The target is a cupin domain protein from Cytophagales.

Target sequence: MKETDKSQPAGTPRNEHMHTTDLTALAQELKGEENWQKTGRGSRTVLKSETLRIVLNVMRAGSEIKPHQAPGPISVQVLQGRIKFITGAGAVELTNGKLLTLQAHMRHSVEAIEESTFLLTVSPLPSKA

Starting nanobody, numbered sequentially along the chain: EVQLVESGGGLVQPGGSLRLSCVGSGRISDYGIRGWYRQAPGQEPEFLARIILFDITDYADSVKGRFTISRDLAKSTVYLQMDYLKPEDTAVYYCNAYNYLDKKTAWGQGTQVTVSS

The predicted pose of the binder on its target:
């Protein structure tokens, strides 16, 4: 026995077709990070592909995400707390169990009324030259 | 920048009908609240109708039941159907658009409606 292979152990089984994420645990992890302490916001990309993006967001009460738009239709699902979702057509409040959908390219902003966790899903539209 | 252009005004006899159109262009999709107002000379603009998300509508009492606001999102156009017109409906009719997010308002140039025998 001369030398042992020092490469990584055989990898964890690959499951390129299925992934799971504990969103509650991830939200708590985000609230322990420096960005949360400094800005009152945190986010984590759960999935990003050409056709689907999923991002978990956490916001301290009173914090905001300034006006912007997404490259495709979105959904916003509040998992905890209460947010104010603002568009050029008005504002709606979302709390646990509420889901909002918005068409592509509509500008919007978010204000956290309470400390909040929400899941953003985006279906990016193909770029057109 | 957005632009609004009204059309469809004109002269009509009492009891008649007109349909006004308001075509939006530019960044009009940022302006999610669309409405109609009218103004007679020397008067403040009078709110008539507005339409917002999910086609929720709101009317002034003075025109409820006679005027109907609607829209065609694909054409960026808002309409005002005016029925049972009366001489007191004579005014310049303006459409407007309001961007709730940025708190900005845009107005059209107006179209004259004259109701007379």
């Amino acid at each position: 026995m001369k030398e042992t292979d020092k490469s990584q152990p055989a990898g964890t089984p690959r499951n390129e077709h299925m992934h799971t994420t504990d969103l509650t645990a991830l939200a708590q992890e985000l609230k322990g990070e420096e960005n949360w302490q400094k800005t009152g916001r945190g986010s984590r990309t759960v999935l990003k592909s050409e056709t689907l993006r999923i991002v978990l967001n956490v916001m301290r009460a009173g914090s905001e995400i300034k006006p912007h738009q997404a490259p495709g239709p979105i959904s916003v699902q509040v998992l905890q707390g209460r947010i104010k979702f603002i568009t050029g057509a008005g504002a709606v409040e979302l709390t646990n169990g509420k889901l909002l959908t918005l068409q592509a390219h509509m500008r919007h902003s978010v204000e956290a009324i309470e400390e909040s966790t929400f899941l953003l899903t985006v279906s990016p539209l193909p770029s057109k030259a | 920048e957005v632009q609004l252009v009204e059309s469809g005004g004109g002269l009509v006899q009492p009891g008649g009908s007109l349909r006004l159109s308001c075509v939006g262009s530019g960044r009009i999709s940022d302006y999610g609240i669309r409405g109609w107002y009218r103004q007679a000379p020397g008067q403040e603009p009078e709110f008539l109708a507005r339409i917002i998300l999910f086609d929720i509508t709101d009317y002034a009492d003075s025109v409820k039941g006679r005027f109907t606001i609607s829209r065609d999102l694909a054409k960026s156009t808002v309409y005002l159907q005016m029925d049972y017109l009366k001489p007191e409906d004579t005014a310049v009719y303006y459409c407007n658009a309001y961007n709730y997010l940025d708190k900005k308002t845009a107005w059209g140039q107006g179209t004259q409606v004259t109701v007379s025998s």

The structures here are computed rather than measured, so every effect on binding is a prediction.

## Mutant 1: position 101

With threonine in place of Leu101 in the binder's CDR3, predicted affinity falls sharply. Leucine packs against target Pro67, Ile86, Thr87, Arg107 and His108, and forms a backbone hydrogen bond with Thr87. The mutant has no reliable pose; shorter, more polar threonine probably fills this site poorly. The starting design remains the reference.

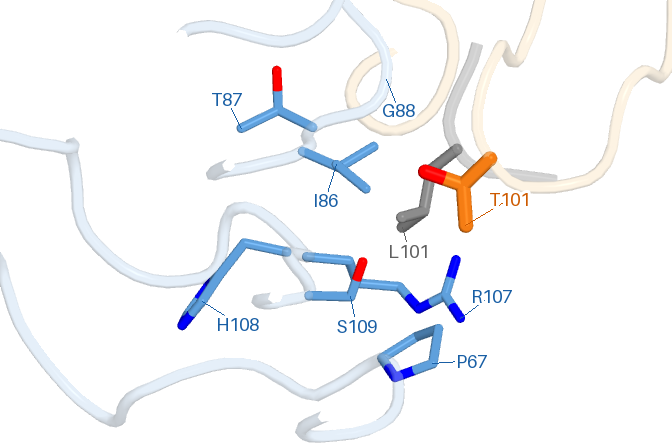
Threonine (orange) in place of Leu101 (gray), overlaid on the reference pose, with target residues (blue) including Pro67, Ile86 and Arg107. In every panel, a dashed line is a polar contact in that particular model; a bond that most other predictions lack is treated as absent in the text.

## Mutant 2: position 32

Alanine in place of Gly32, in CDR1, is predicted to weaken binding. Glycine makes a backbone hydrogen bond with target Gly88, whereas the mutant's placement is uncertain. Even a methyl group may crowd so close an approach.

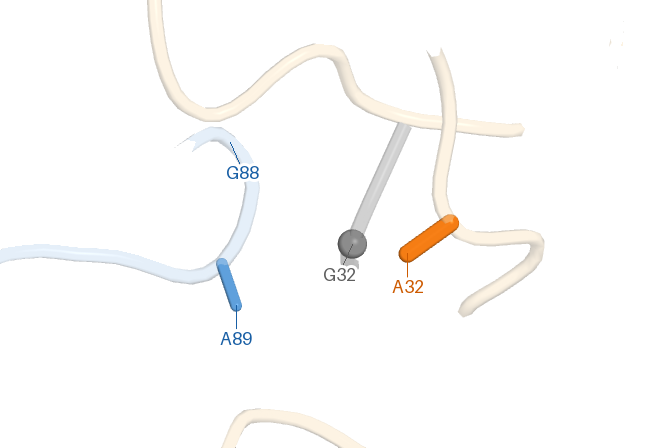
Alanine in place of Gly32, overlaid on the reference pose beside target Gly88 and Ala89.

## Mutant 3: position 32

Aspartate in place of Gly32 leaves the binder much less likely to bind, by the model. No dependable pose retains the bond to target Gly88. Aspartate adds both bulk and charge where the two backbones meet, which may explain why it fares worse than alanine.

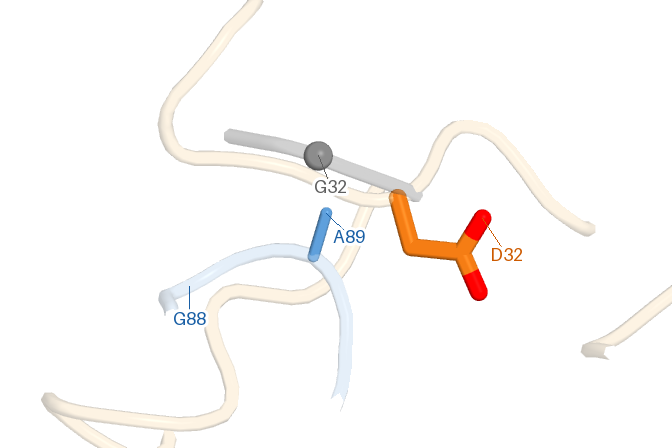
Aspartate in place of Gly32, near target Gly88 and Ala89.

## Mutant 4: positions 27 and 31

This mutant has lysine in place of Arg27 and glycine in place of Tyr31, both in CDR1. The modelled interface deteriorates severely, leaving no trustworthy pose. Arg27 only grazes target Arg107, and Tyr31 only grazes Gly88, so contacts explain little. Glycine could loosen the loop, but the two effects cannot be separated.

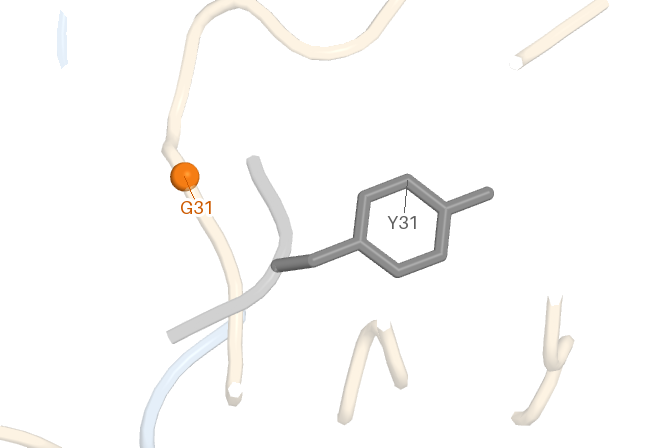
Glycine in place of Tyr31, with no target residue close enough to be drawn.

## Mutant 5: position 101

Arginine in place of Leu101 is predicted to weaken binding greatly. Leucine's packing gives way to an unsettled pose. A long, positive side chain seems ill suited to a site bordered by the target's nonpolar Pro67 and Ile86 and its positive Arg107.

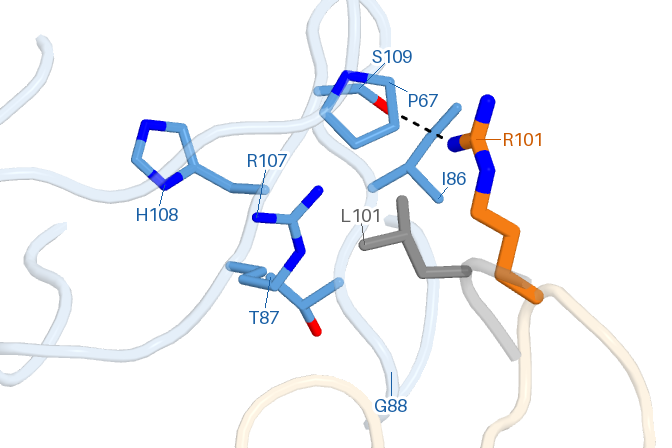
Arginine in place of Leu101, among target residues including Pro67, Ile86, Arg107 and His108.

## Mutant 6: position 100

Predicted affinity drops steeply with arginine in place of Tyr100, in CDR3. Tyrosine lies against target Ile86, Gly88 and Gly90, and its backbone hydrogen-bonds with Gly88. The mutant cannot be placed with confidence. Glycines leave the backbone exposed, and a flat ring probably covers it better than a flexible, charged chain.

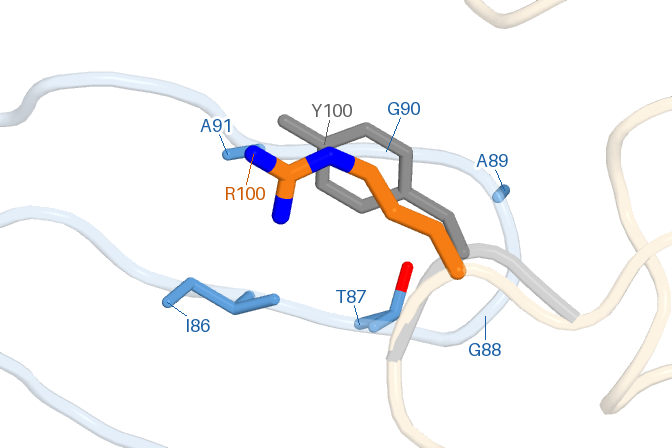
Arginine in place of Tyr100, along the target stretch from Ile86 to Ala91.

## Mutant 7: position 32

With valine in place of Gly32, the modelled interface deteriorates badly, and no firm pose emerges. Valine is uncharged, so bulk alone may be enough to obstruct the backbone bond with target Gly88.

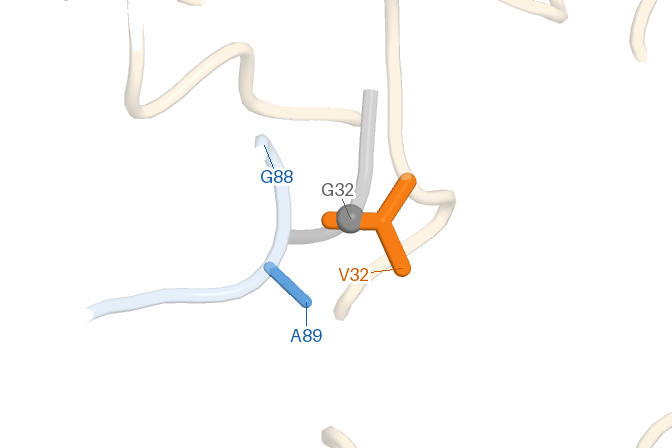
Valine in place of Gly32, near target Gly88 and Ala89.

## Mutant 8: position 27

Glutamine in place of Arg27 is predicted to strengthen binding. Arginine brushes target Arg107, while glutamine makes no lasting target contact, so the benefit may come from removing a positive charge near another. Elsewhere, binder Leu53 gains packing on target Gly90, and Leu101 loses its packing on Thr87. This mutant becomes the reference.

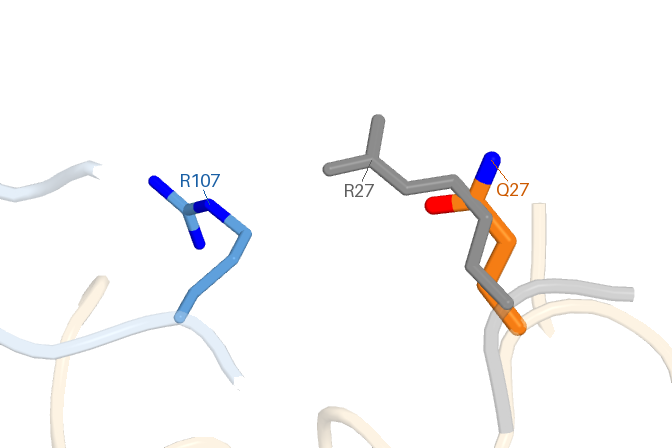
Glutamine in place of Arg27, with target Arg107.

## Mutant 9: positions 30 and 53

Tyrosine in place of Asp30 (CDR1) and lysine in place of Leu53 (CDR2) make the binder far less likely to bind, by the model. In the reference, Asp30 skims target Gly88 and Arg107, and Leu53 packs on Ala89 and Gly90. The mutant has no convincing pose. Lysine may suit that nonpolar patch poorly, or tyrosine may be too bulky; neither is tested alone.

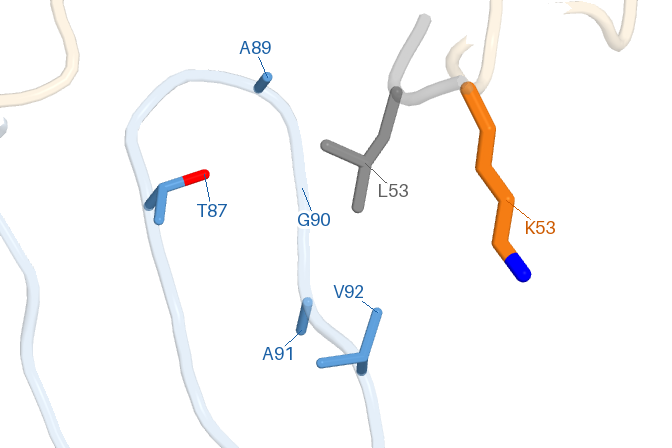
Lysine in place of Leu53, overlaid on the reference pose near target Ala89, Gly90 and Val92.

## Mutant 10: position 31

Histidine in place of Tyr31 brings a large fall in predicted affinity and leaves the pose undetermined. Tyrosine's faint contact with target Gly88 does not account for this. It might instead support the shape of CDR1 next to Gly32.

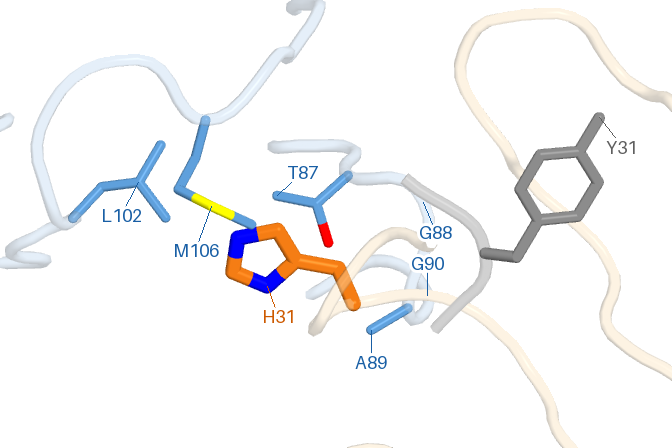
Histidine in place of Tyr31, overlaid on the reference pose with target Thr87 to Gly90, Leu102 and Met106.

## Mutant 11: positions 32 and 100

With alanine in place of Gly32 and isoleucine in place of Tyr100, the modelled interface deteriorates drastically. Both original residues form backbone hydrogen bonds with target Gly88, and the mutant finds no reliable pose. Alanine alone is already unfavorable, and branched isoleucine may add to the loss by lying less flat than tyrosine.

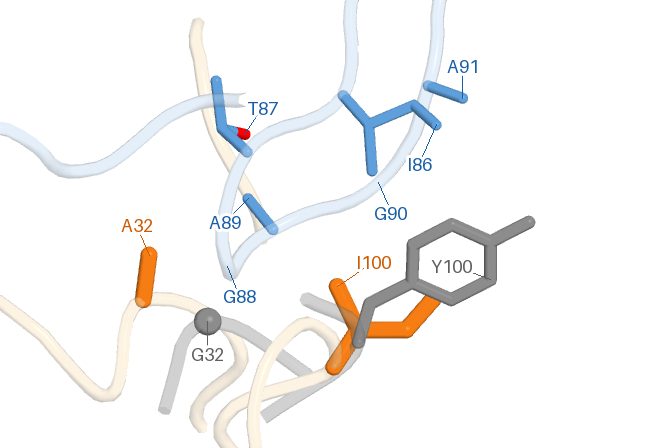
Isoleucine in place of Tyr100 and alanine in place of Gly32, beside target Ile86 to Ala91.

## Mutant 12: positions 29 and 30

Aspartate in place of Ser29 and glutamine in place of Asp30, both in CDR1, raise predicted affinity. Position 29 makes only glancing contact with target Met106, before and after. Where Asp30 skims Gly88 and Arg107, Gln30 hydrogen-bonds to the backbone of target His105 and Arg107 and packs on Met106. Binder Leu101 also regains its packing on Thr87, along with the backbone bond there.

Glutamine reaches farther than aspartate and can donate hydrogen bonds as well as accept them. That is a plausible source of the gain, though the replacements are not tested separately. Both join Gln27 in the new reference.

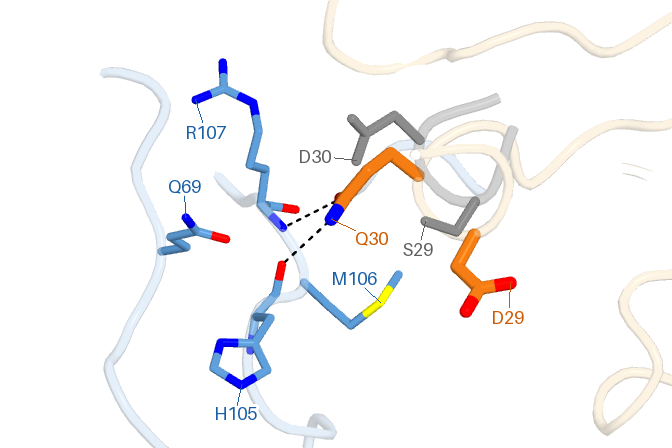
Aspartate in place of Ser29 and glutamine in place of Asp30, with target Gln69, His105, Met106 and Arg107.

## Mutant 13: position 53

Asparagine in place of Leu53 makes the binder less likely to bind, by the model. Leucine packs on target Ala89, but asparagine scarcely reaches it, and neighboring binder Phe54 loses its packing on Val92. A polar amide appears to be a poorer partner for this nonpolar surface.

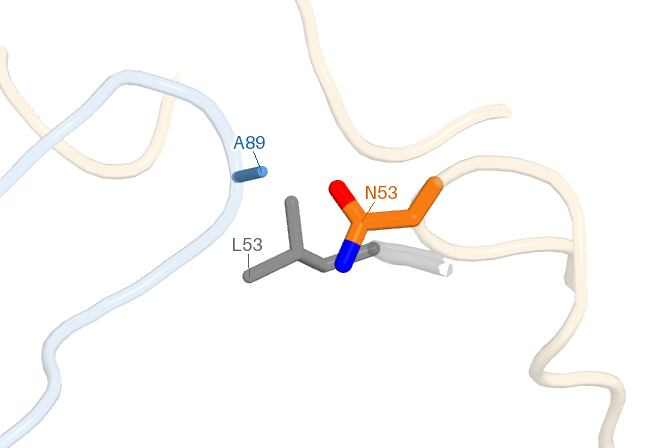
Asparagine in place of Leu53 near target Ala89, with the reference binder overlaid on the mutant's pose.

## Mutant 14: position 100

Methionine in place of Tyr100 is predicted to weaken binding substantially. No dependable pose preserves the contacts with target Ile86, Gly88 and Gly90. Since nonpolar methionine fares poorly, as arginine does, the site probably needs tyrosine's shape more than general hydrophobicity.

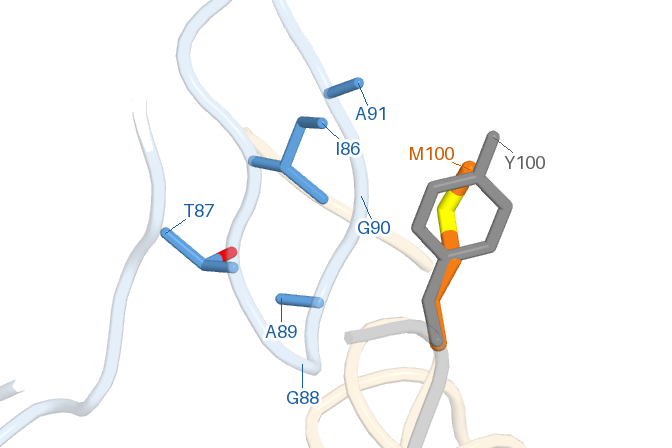
Methionine in place of Tyr100, along target Ile86 to Ala91.

## Mutant 15: position 101

For tryptophan in place of Leu101, predicted affinity falls heavily, and the pose is unresolved. Its rings are probably too large for the space leucine fills between target Pro67, Ile86 and His108. Together with threonine and arginine, this suggests that both size and polarity matter here.

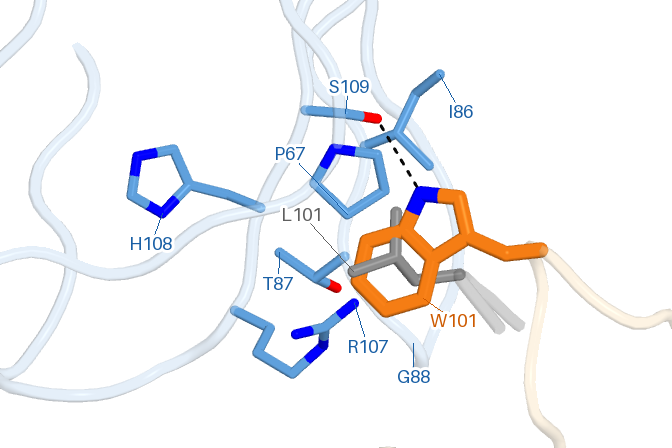
Tryptophan in place of Leu101, among target residues including Pro67, Ile86, Arg107 and His108.

## Mutant 16: position 102

The modelled interface deteriorates strongly with threonine in place of Asp102, in CDR3. Aspartate forms a salt bridge with target Arg107, which neutral threonine cannot make. Losing that charge pair likely explains why the mutant has no credible pose.

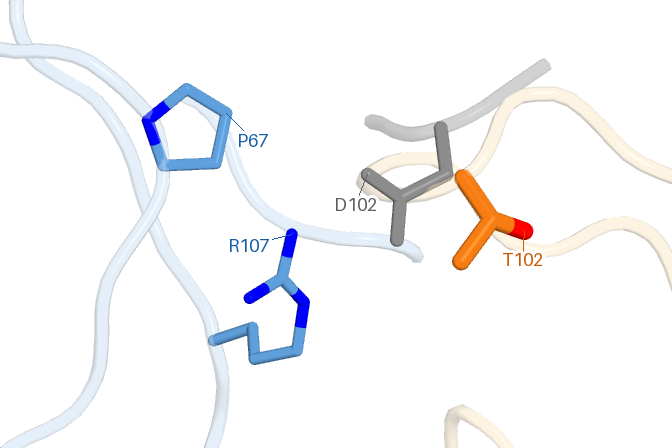
Threonine in place of Asp102, overlaid on the reference pose with target Pro67 and Arg107.

## What the predictions favor

Mutant 12 is the best design overall, carrying Gln27, Asp29 and Gln30. It is predicted to bind much better than the starting nanobody, although confidence in its interface is only moderate.

Final sequence: EVQLVESGGGLVQPGGSLRLSCVGSGQIDQYGIRGWYRQAPGQEPEFLARIILFDITDYADSVKGRFTISRDLAKSTVYLQMDYLKPEDTAVYYCNAYNYLDKKTAWGQGTQVTVSS

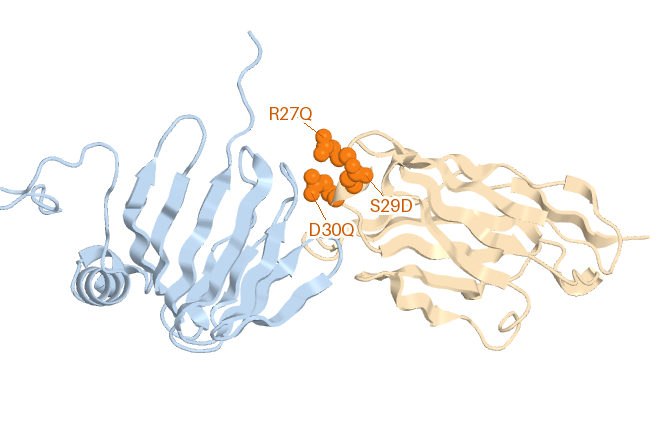
The final complex, with the target pale blue, the binder pale orange and side chains that differ from the start as orange spheres.

The predictions favor close backbone pairing with target Thr87 and Gly88, supplied by binder Gly32, Tyr100 and Leu101. Position 32 does best with no side chain, 100 with tyrosine's flat ring, and 101 with a medium-sized nonpolar residue. Binder Leu53 and Phe54 add nonpolar cover over target Ala89 and Val92, and Tyr31 is worth keeping despite its slight contact.

Around the target's loop from His105 to Arg107, the models prefer a negative charge at binder position 102, neutral glutamine over arginine at 27, and the pairing of Asp29 with a hydrogen-bonding Gln30. They disfavor added bulk at 32, flexible chains at 100, small polar, charged or oversized residues at 101, a polar residue at 53, and loss of the salt bridge to Arg107.